Interviewer: The site on this DUF1844 domain-containing protein, from a Deltaproteobacteria bacterium, poses a mixed chemical problem: leucines and a tyrosine lie among serines and charged side chains, so a partner must cover greasy surface without stranding polar groups.

The target is: MGEERVEEKKGFKVVDKRFFARKEENAQKEETRSQESIPKITFSSFIYSLSTTCLMHLGEIPEPTTKQIQKNLPMAKQTIDLLEILAEKTKGNLTPEEDGLLKSLLTELRIRYIKAISQT

The starting 74-residue minibinder is: QSISVREARELIRRVYEEGDEEAMRYLKEVIERLGGSSRPVLLDALRAVKNKDPGAMNFLFYMLERLIREAEAQ

A model of the two together, with the target as the first chain:
């Protein structure tokens, strides 16, 4: 019988780890289900929303409340600057898809901003 | 043949809520025809709409609304 106490060392703990891993798996499923019932903002959705705000300031879309074009080029520039700050602060932390999207949106907005200021 | 703003909104909703592949194909054709230099950004947004991105849905709608109204005004 003394061999069971000695084998309880690593082999028994390995078995306990497999049992423990199942408990963690269930706990993670419970936490995931809880988080899925509470809506979360993704990075992608956030930068799309900032881009829409920039287009509003560029005069490309109407302001939702007044339904009037309210061009504000300084605020459009500020919104582009905000997206550029995000690009720097998230460097190395974005998925390839998120990184590509941010770059594409910045390029689109910069072109539109440059066009808008060259017409003044 | 031409698409209205209401039709575009309904097709965007079908992609967002239902993953409607036919609506997706039709919107791709609209983007190819009307999108010009913004085509890559609009195609990316459409893909994000299919993946349930609400910010992409609003962005795509406003961009397409502008393009459709410009096409109607000729």
């Amino acid at each position: 019988m003394g061999e069971e106490r000695v084998e309880e060392k690593k082999g028994f703990k390995v078995v306990d780890k497999r049992f423990f891993a199942r408990k963690e798996e269930n706990a993670q499923k419970e936490e995931t289900r809880s988080q899925e019932s509470i809506p979360k903002i993704t990075f992608s959705s956030f930068i799309y929303s900032l881009s829409t705000t920039c287009l509003m300031h560029l005069g490309e879309i109407p302001e939702p409340t007044t339904k009037q074009i309210q061009k504000n080029l300084p605020m459009a520039k500020q919104t582009i600057d905000l997206l550029e700050i995000l690009a720097e602060k998230t460097k190395g932390n974005l998925t390839p898809e998120e990184d590509g999207l941010l770059k594409s949106l910045l390029t689109e907005l910069r072109i539109r901003y440059i066009k808008a200021i060259s017409q003044t | 043949q031409s698409i209205s703003v209401r039709e575009a909104r309904e097709l965007i909703r079908r992609v967002y809520e239902e993953g409607d592949e036919e609506a997706m194909r039709y919107l791709k054709e609209v983007i190819e025809r009307l999108g010009g230099s913004s085509r890559p950004v609009l195609l990316d947004a459409l893909r994000a709409v299919k993946n349930k991105d609400p910010g992409a849905m609003n962005f795509l709608f406003y961009m397409l609304e502008r393009l459709i109204r410009e096409a109607e005004a000729q």

How does it sit?

Designer: Mainly on its third and fourth helices. Every structure and outcome here is computed, and none is measured. Each mutant is compared with the template, the best design so far, and replaces it only if predicted to be better.

Interviewer: Does the binder mutant with A45G, F59H and M63L represent a predicted improvement?

Designer: No, a large regression. In helix 4, F59 nestles against target Y48, S51, L55 and L105; histidine hydrogen-bonds to S51 but leaves both leucines. Binder G45 nearly loses target Y48, L63 keeps methionine's contact with target L55, and the pose shifts. Lost nonpolar packing is a plausible cause.

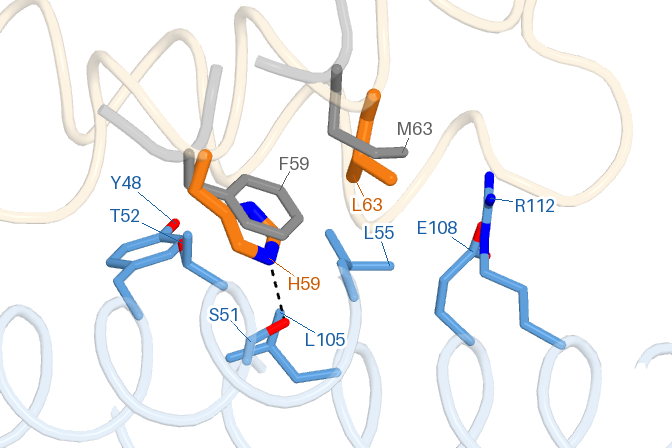
F59H and M63L near target Y48, S51, L55 and L105, with old side chains gray, new ones orange and target residues blue. In every panel, a dashed line is a polar contact in that particular model; the text goes by what most predictions agree on, which may be fewer bonds.

Interviewer: Are D53R and F59Y expected to increase affinity?

Designer: No, a large decrease is expected, with no dependable pose. The binder's loop residue D53 normally hydrogen-bonds to target S44 and S45. Arginine reverses its charge, while tyrosine brings a hydroxyl toward the target's leucines. Either could be responsible.

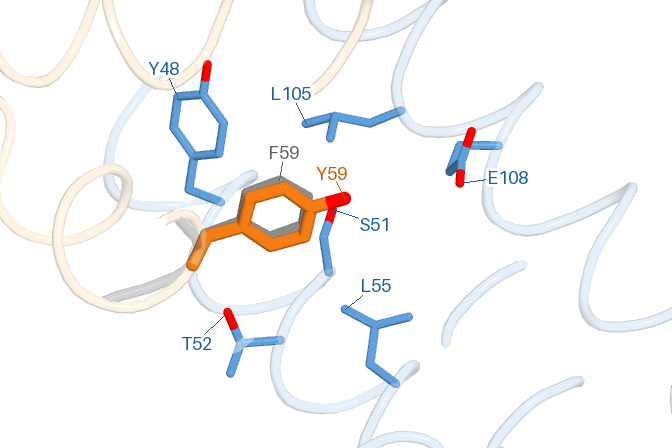
F59Y laid onto the template's pose, near target Y48, L55 and L105.

Interviewer: Do V41Y and Y62T compromise predicted binding?

Designer: Yes, severely, and the binder finds no reliable placement. Its V41, in helix 3, rests on target S104 and E108, and its Y62 on target T52 and I61. Tyrosine may be too bulky at 41, but I cannot separate the substitutions.

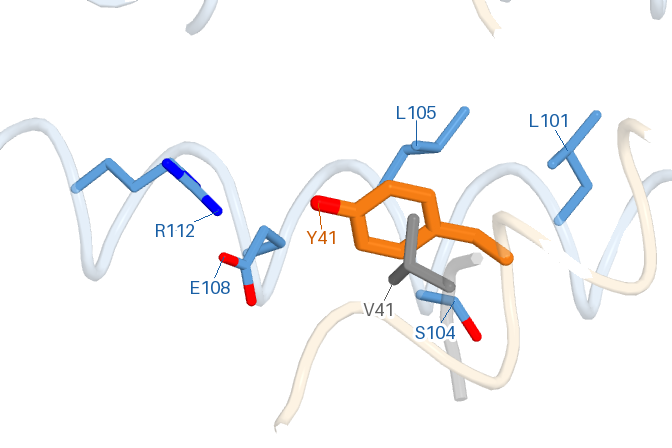
V41Y near target S104, L105 and E108.

Interviewer: Is the D44N, A48E mutant a predicted improvement?

Designer: No, a large regression. In helix 3, N44 gains a hydrogen bond to target Y48, and E48 touches that ring as alanine did. But the pose moves, separating binder V41 from target E108 and binder D53 from target S44. The local contacts alone do not explain the loss.

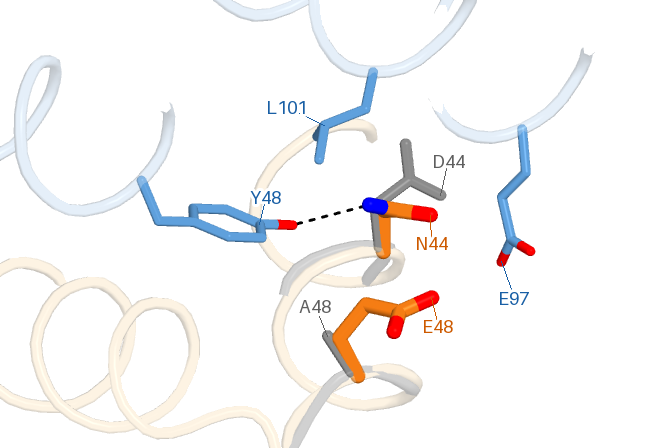
D44N and A48E near target Y48, with the old binder laid onto the new pose.

Interviewer: Should we expect higher affinity from S38H, A48G and Y62F?

Designer: No, a steep drop is expected. Binder S38 hydrogen-bonds to target E108 and R112; histidine keeps only the bond to E108. Binder F62 adds contact with target V15, but G48 lets go of target Y48 and the pose shifts. Glycine may also destabilize helix 3.

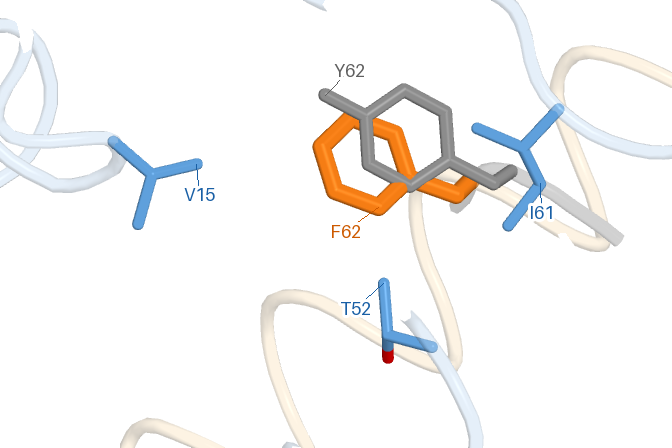
Y62F near target V15, T52 and I61.

Interviewer: Do S38E, G55P and M63E compromise binding in the prediction?

Designer: Yes, badly. Both new glutamates form salt bridges with target R112, but binder E38 also sits beside the like-charged target E108. Proline, early in helix 4, lacks the backbone NH that glycine can offer, and the hydrogen bond to target S45 disappears. Those costs may outweigh the bridges.

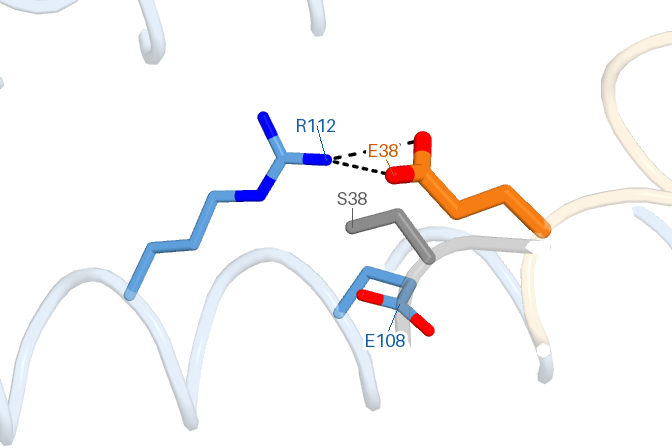
S38E near target E108 and R112.

Interviewer: Does the G55R, R66F mutant improve predicted binding?

Designer: No, it is a large regression. Binder R55 hydrogen-bonds to target S49 but loses the backbone bond to target S45. In helix 4, F66 still touches target E60, without arginine's salt bridge or hydrogen bond. Other contacts also loosen, so the blame is hard to place.

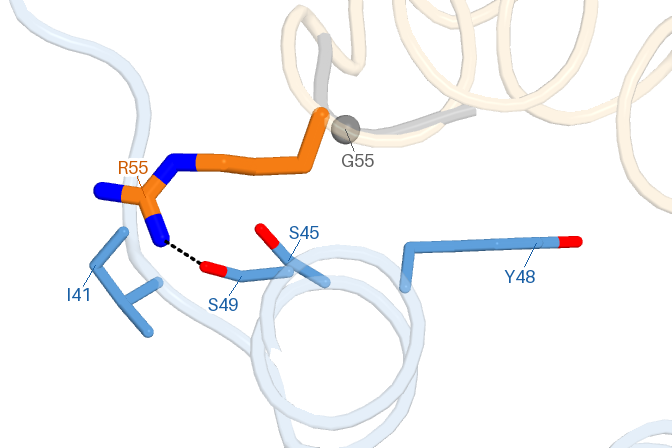
G55R near target S45, Y48 and S49.

Interviewer: Are S38R and F59N expected to raise affinity?

Designer: No, a large decrease is expected, and the pose is unresolved. Arginine puts positive charge where serine bonded to target R112, and asparagine is a small, polar replacement for a ring among leucines. Every mutant replacing binder F59 has fared badly, though always with other substitutions.

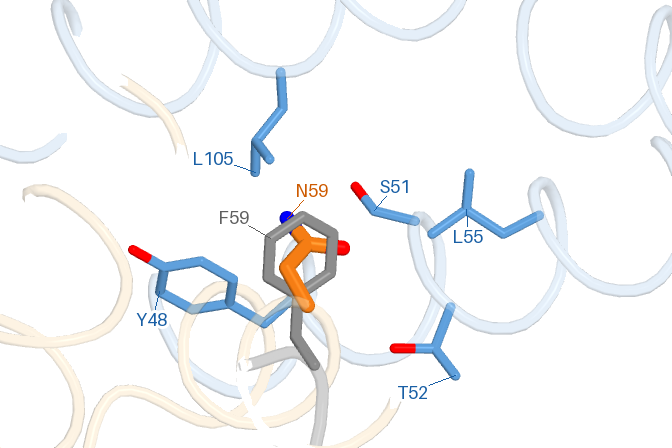
F59N laid onto the template's pose, near target Y48, L55 and L105.

Interviewer: Do S38Y, G55Y and A56F compromise predicted binding?

Designer: Yes, heavily; no convincing complex emerges. All replace small binder residues lying against the target: S38 by its E108, G55 by its S45 and A56 by its Y48. Aromatic rings probably crowd these close approaches.

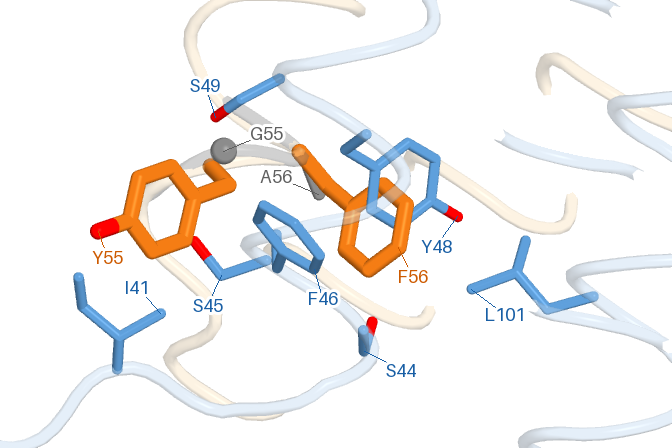
G55Y and A56F laid onto the template's pose, near target S45, Y48 and S49.

Interviewer: Is the mutant with V41W, Y62K and R66K a predicted improvement?

Designer: No, a major regression. Binder K66 retains the salt bridge to target E60, while K62 loses target T52. W41 reaches target L105, but the pose shifts and binder S38 loses its hydrogen bonds. Tryptophan's bulk may displace helix 3.

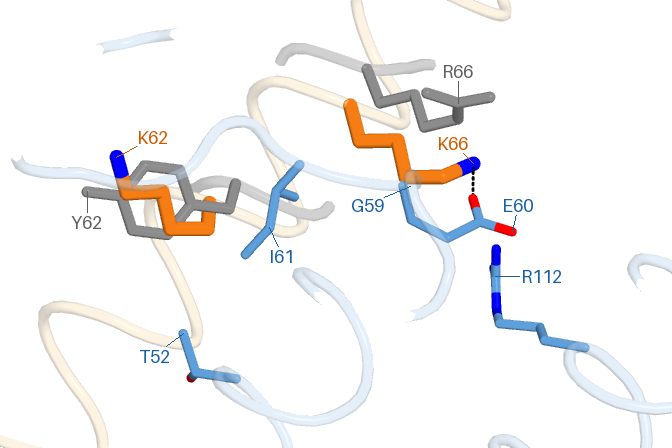
R66K and Y62K near target T52, E60 and I61.

Interviewer: Is an affinity increase expected from A56I and M63N?

Designer: No, a large decrease, without a trustworthy pose. Branched isoleucine may not fit where binder A56 meets target Y48, and asparagine is a poor chemical substitute for methionine against target L55.

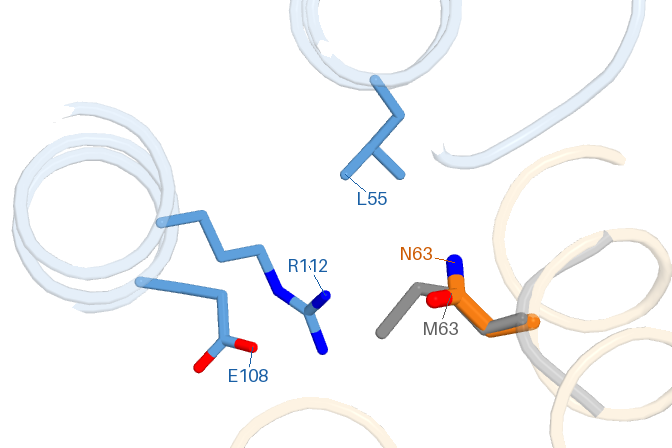
M63N laid onto the template's pose, near target L55, E108 and R112.

Interviewer: Do S37A, R47A and D53E compromise modelled binding?

Designer: Yes, greatly. Binder S37 and R47 only graze the target. Binder E53 keeps aspartate's charge but, being longer, bonds to target T42 instead of S44 and S45. That suggests reach matters in this loop, though the alanines could contribute.

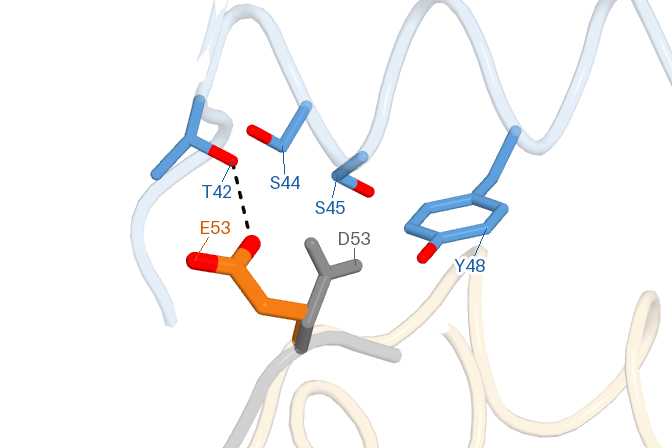
D53E near target T42, S44 and S45.

Interviewer: Does the E17N, V41I mutant represent a predicted improvement?

Designer: Yes, an improvement, and it becomes the template. The pose adjusts, and binder I41 lies against target S104 and L105, where valine met S104 and E108. A modestly larger aliphatic group seems to suit that leucine. Binder position 17, in helix 1, makes no lasting contact either way, though an indirect effect is possible.

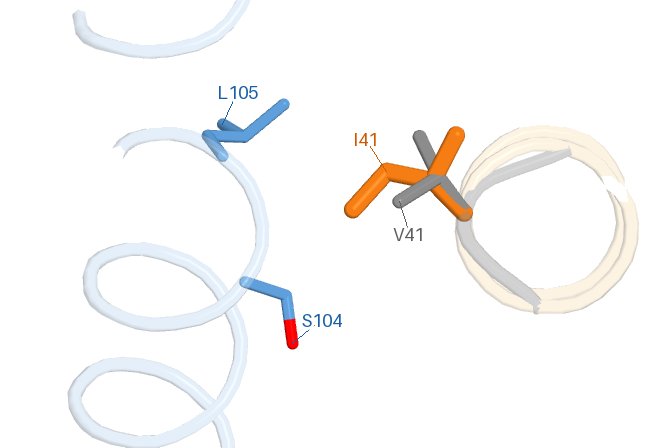
V41I near target S104 and L105, with the old binder laid onto the new pose.

Interviewer: Are P40Y, G55N and R66I expected to increase affinity?

Designer: Yes, an increase is expected, and all are carried forward. Where proline made no lasting contact, binder Y40 covers target G100 and L101 and hydrogen-bonds to the backbone of target E97. Binder N55 bonds to both backbone and side chain of target S45. Binder I66 gives up the salt bridge to target E60, but escapes repulsion from target R112 and settles against target L55 and I61. The pose shifts, and binder D44 gains target Y48 and L101 while S38 and D53 shed some hydrogen bonds. Broader nonpolar coverage may explain the gain, but no substitution can take sole credit.

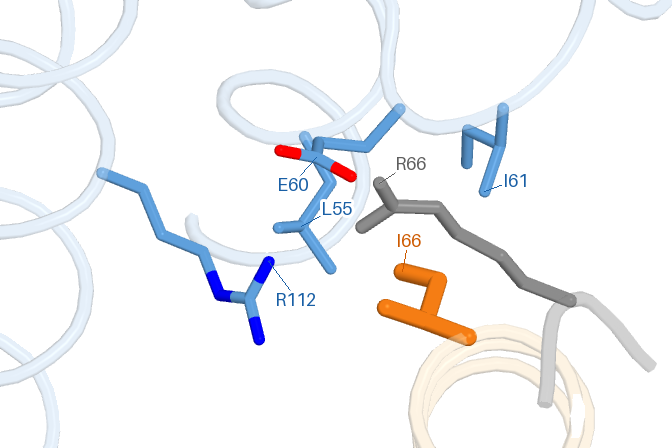
R66I near target L55, E60, I61 and R112.

Interviewer: Do A45R, A48E and K52Y compromise predicted binding against this template?

Designer: Yes, they compromise it. Binder R45 reaches target L101 but loses alanine's backbone hydrogen bond to target Y48. Binder E48 meets target E97, another acid, and the loop's Y52 loses lysine's contact with target P39. In the shifted pose, binder Y40 and D44 lose their hydrogen bonds, perhaps through crowding.

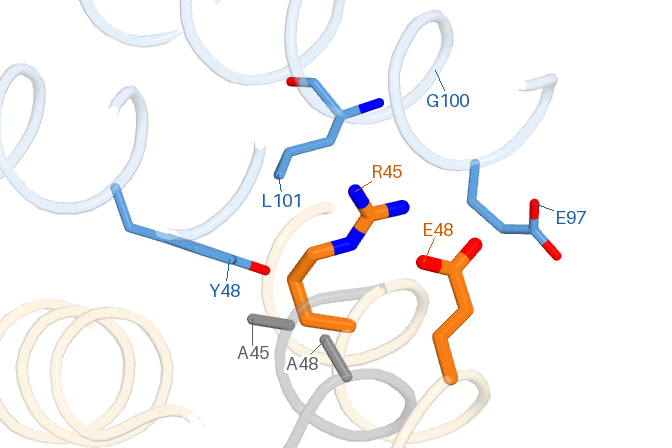
A45R and A48E near target Y48, E97 and L101, with the old binder laid onto the new pose.

Interviewer: Is the S38L, E70S mutant a predicted improvement?

Designer: No, a large regression. Leucine touches target E108 but cannot hydrogen-bond as serine does. At the far end of helix 4, S70 removes a repulsion from target E60 but also a salt bridge to target R112. Binder I66 leaves target L55 too. The lost polar pairings may be the larger effect.

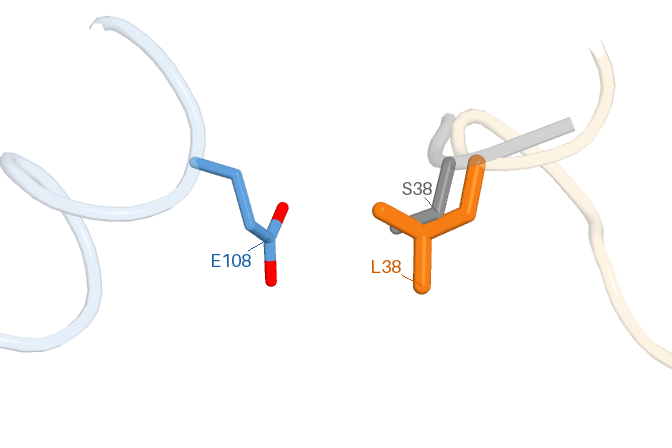
S38L beside target E108.

Interviewer: Are A45V and A56G expected to strengthen binding?

Designer: No, much weaker binding is expected. Both binder alanines lie against target Y48. Valine keeps contact but loses the backbone hydrogen bond, and glycine hardly reaches the ring. Binder Y40 and D44 again lose hydrogen bonds. Alanine seems the fitting size, and it favors a helix more than either replacement.

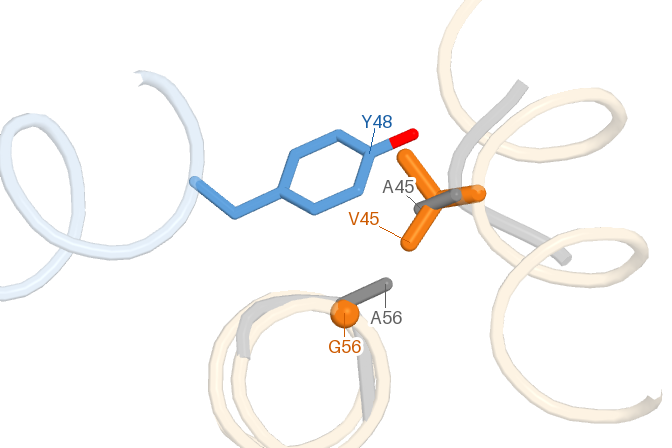
A45V and A56G around target Y48.

Interviewer: Do S37R, K52G and Y62A compromise predicted binding?

Designer: No, they improve it, and this becomes the template. From the loop before helix 3, R37 forms a salt bridge with target E108, which serine only brushed, and leans on target I111, despite nearby target R112. Binder G52 loses target P39, and A62 keeps target I61 but not T52. Arginine is the likeliest contributor, though it is not isolated. Evidently the binder can do without Y62 here.

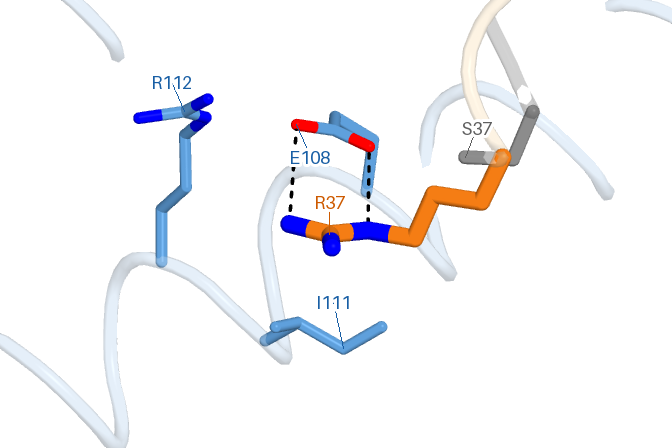
S37R near target E108, I111 and R112.

Interviewer: Which design is best overall?

Designer: That last mutant, predicted to bind far better than the start, with a confidently modelled interface. It carries E17N, S37R, P40Y, V41I, K52G, G55N, Y62A and R66I.

Its sequence is: QSISVREARELIRRVYNEGDEEAMRYLKEVIERLGGRSRYILLDALRAVKNGDPNAMNFLFAMLEILIREAEAQ

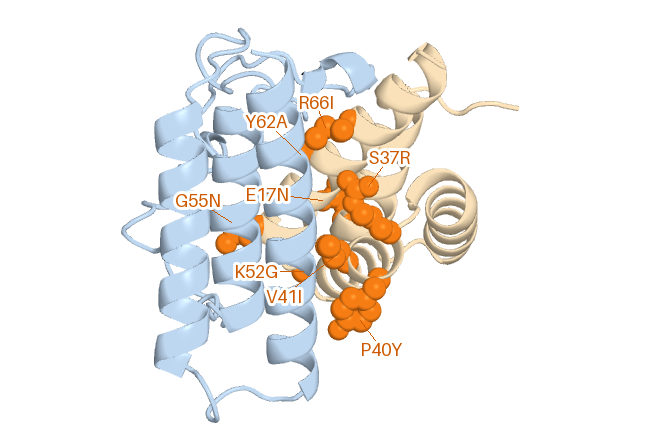
The final complex, target pale blue and binder pale orange, with side chains that differ from the start as orange spheres.

Interviewer: What does this target want from a binder?

Designer: With the caution that the substitutions come in groups, the predictions favor a nonpolar center. Binder F59 lies against target Y48, L55 and L105, supported by I41 on L105, Y40 on L101, and M63 and I66 on L55. Alanines at binder positions 45 and 56 fit closely around target Y48.

Around that center, they favor polar groups of matching reach: binder D53 and N55 for target S45, binder D44 for target Y48, binder R37 and S38 for target E108, and binder E70 for target R112.

They disfavor polar replacements at binder 59 and 63, aromatic bulk at 41, 55 and 56, glycine in place of the helical alanines, and larger side chains at 38, 45 and 53. A new hydrogen bond or salt bridge is not enough if the surrounding fit suffers.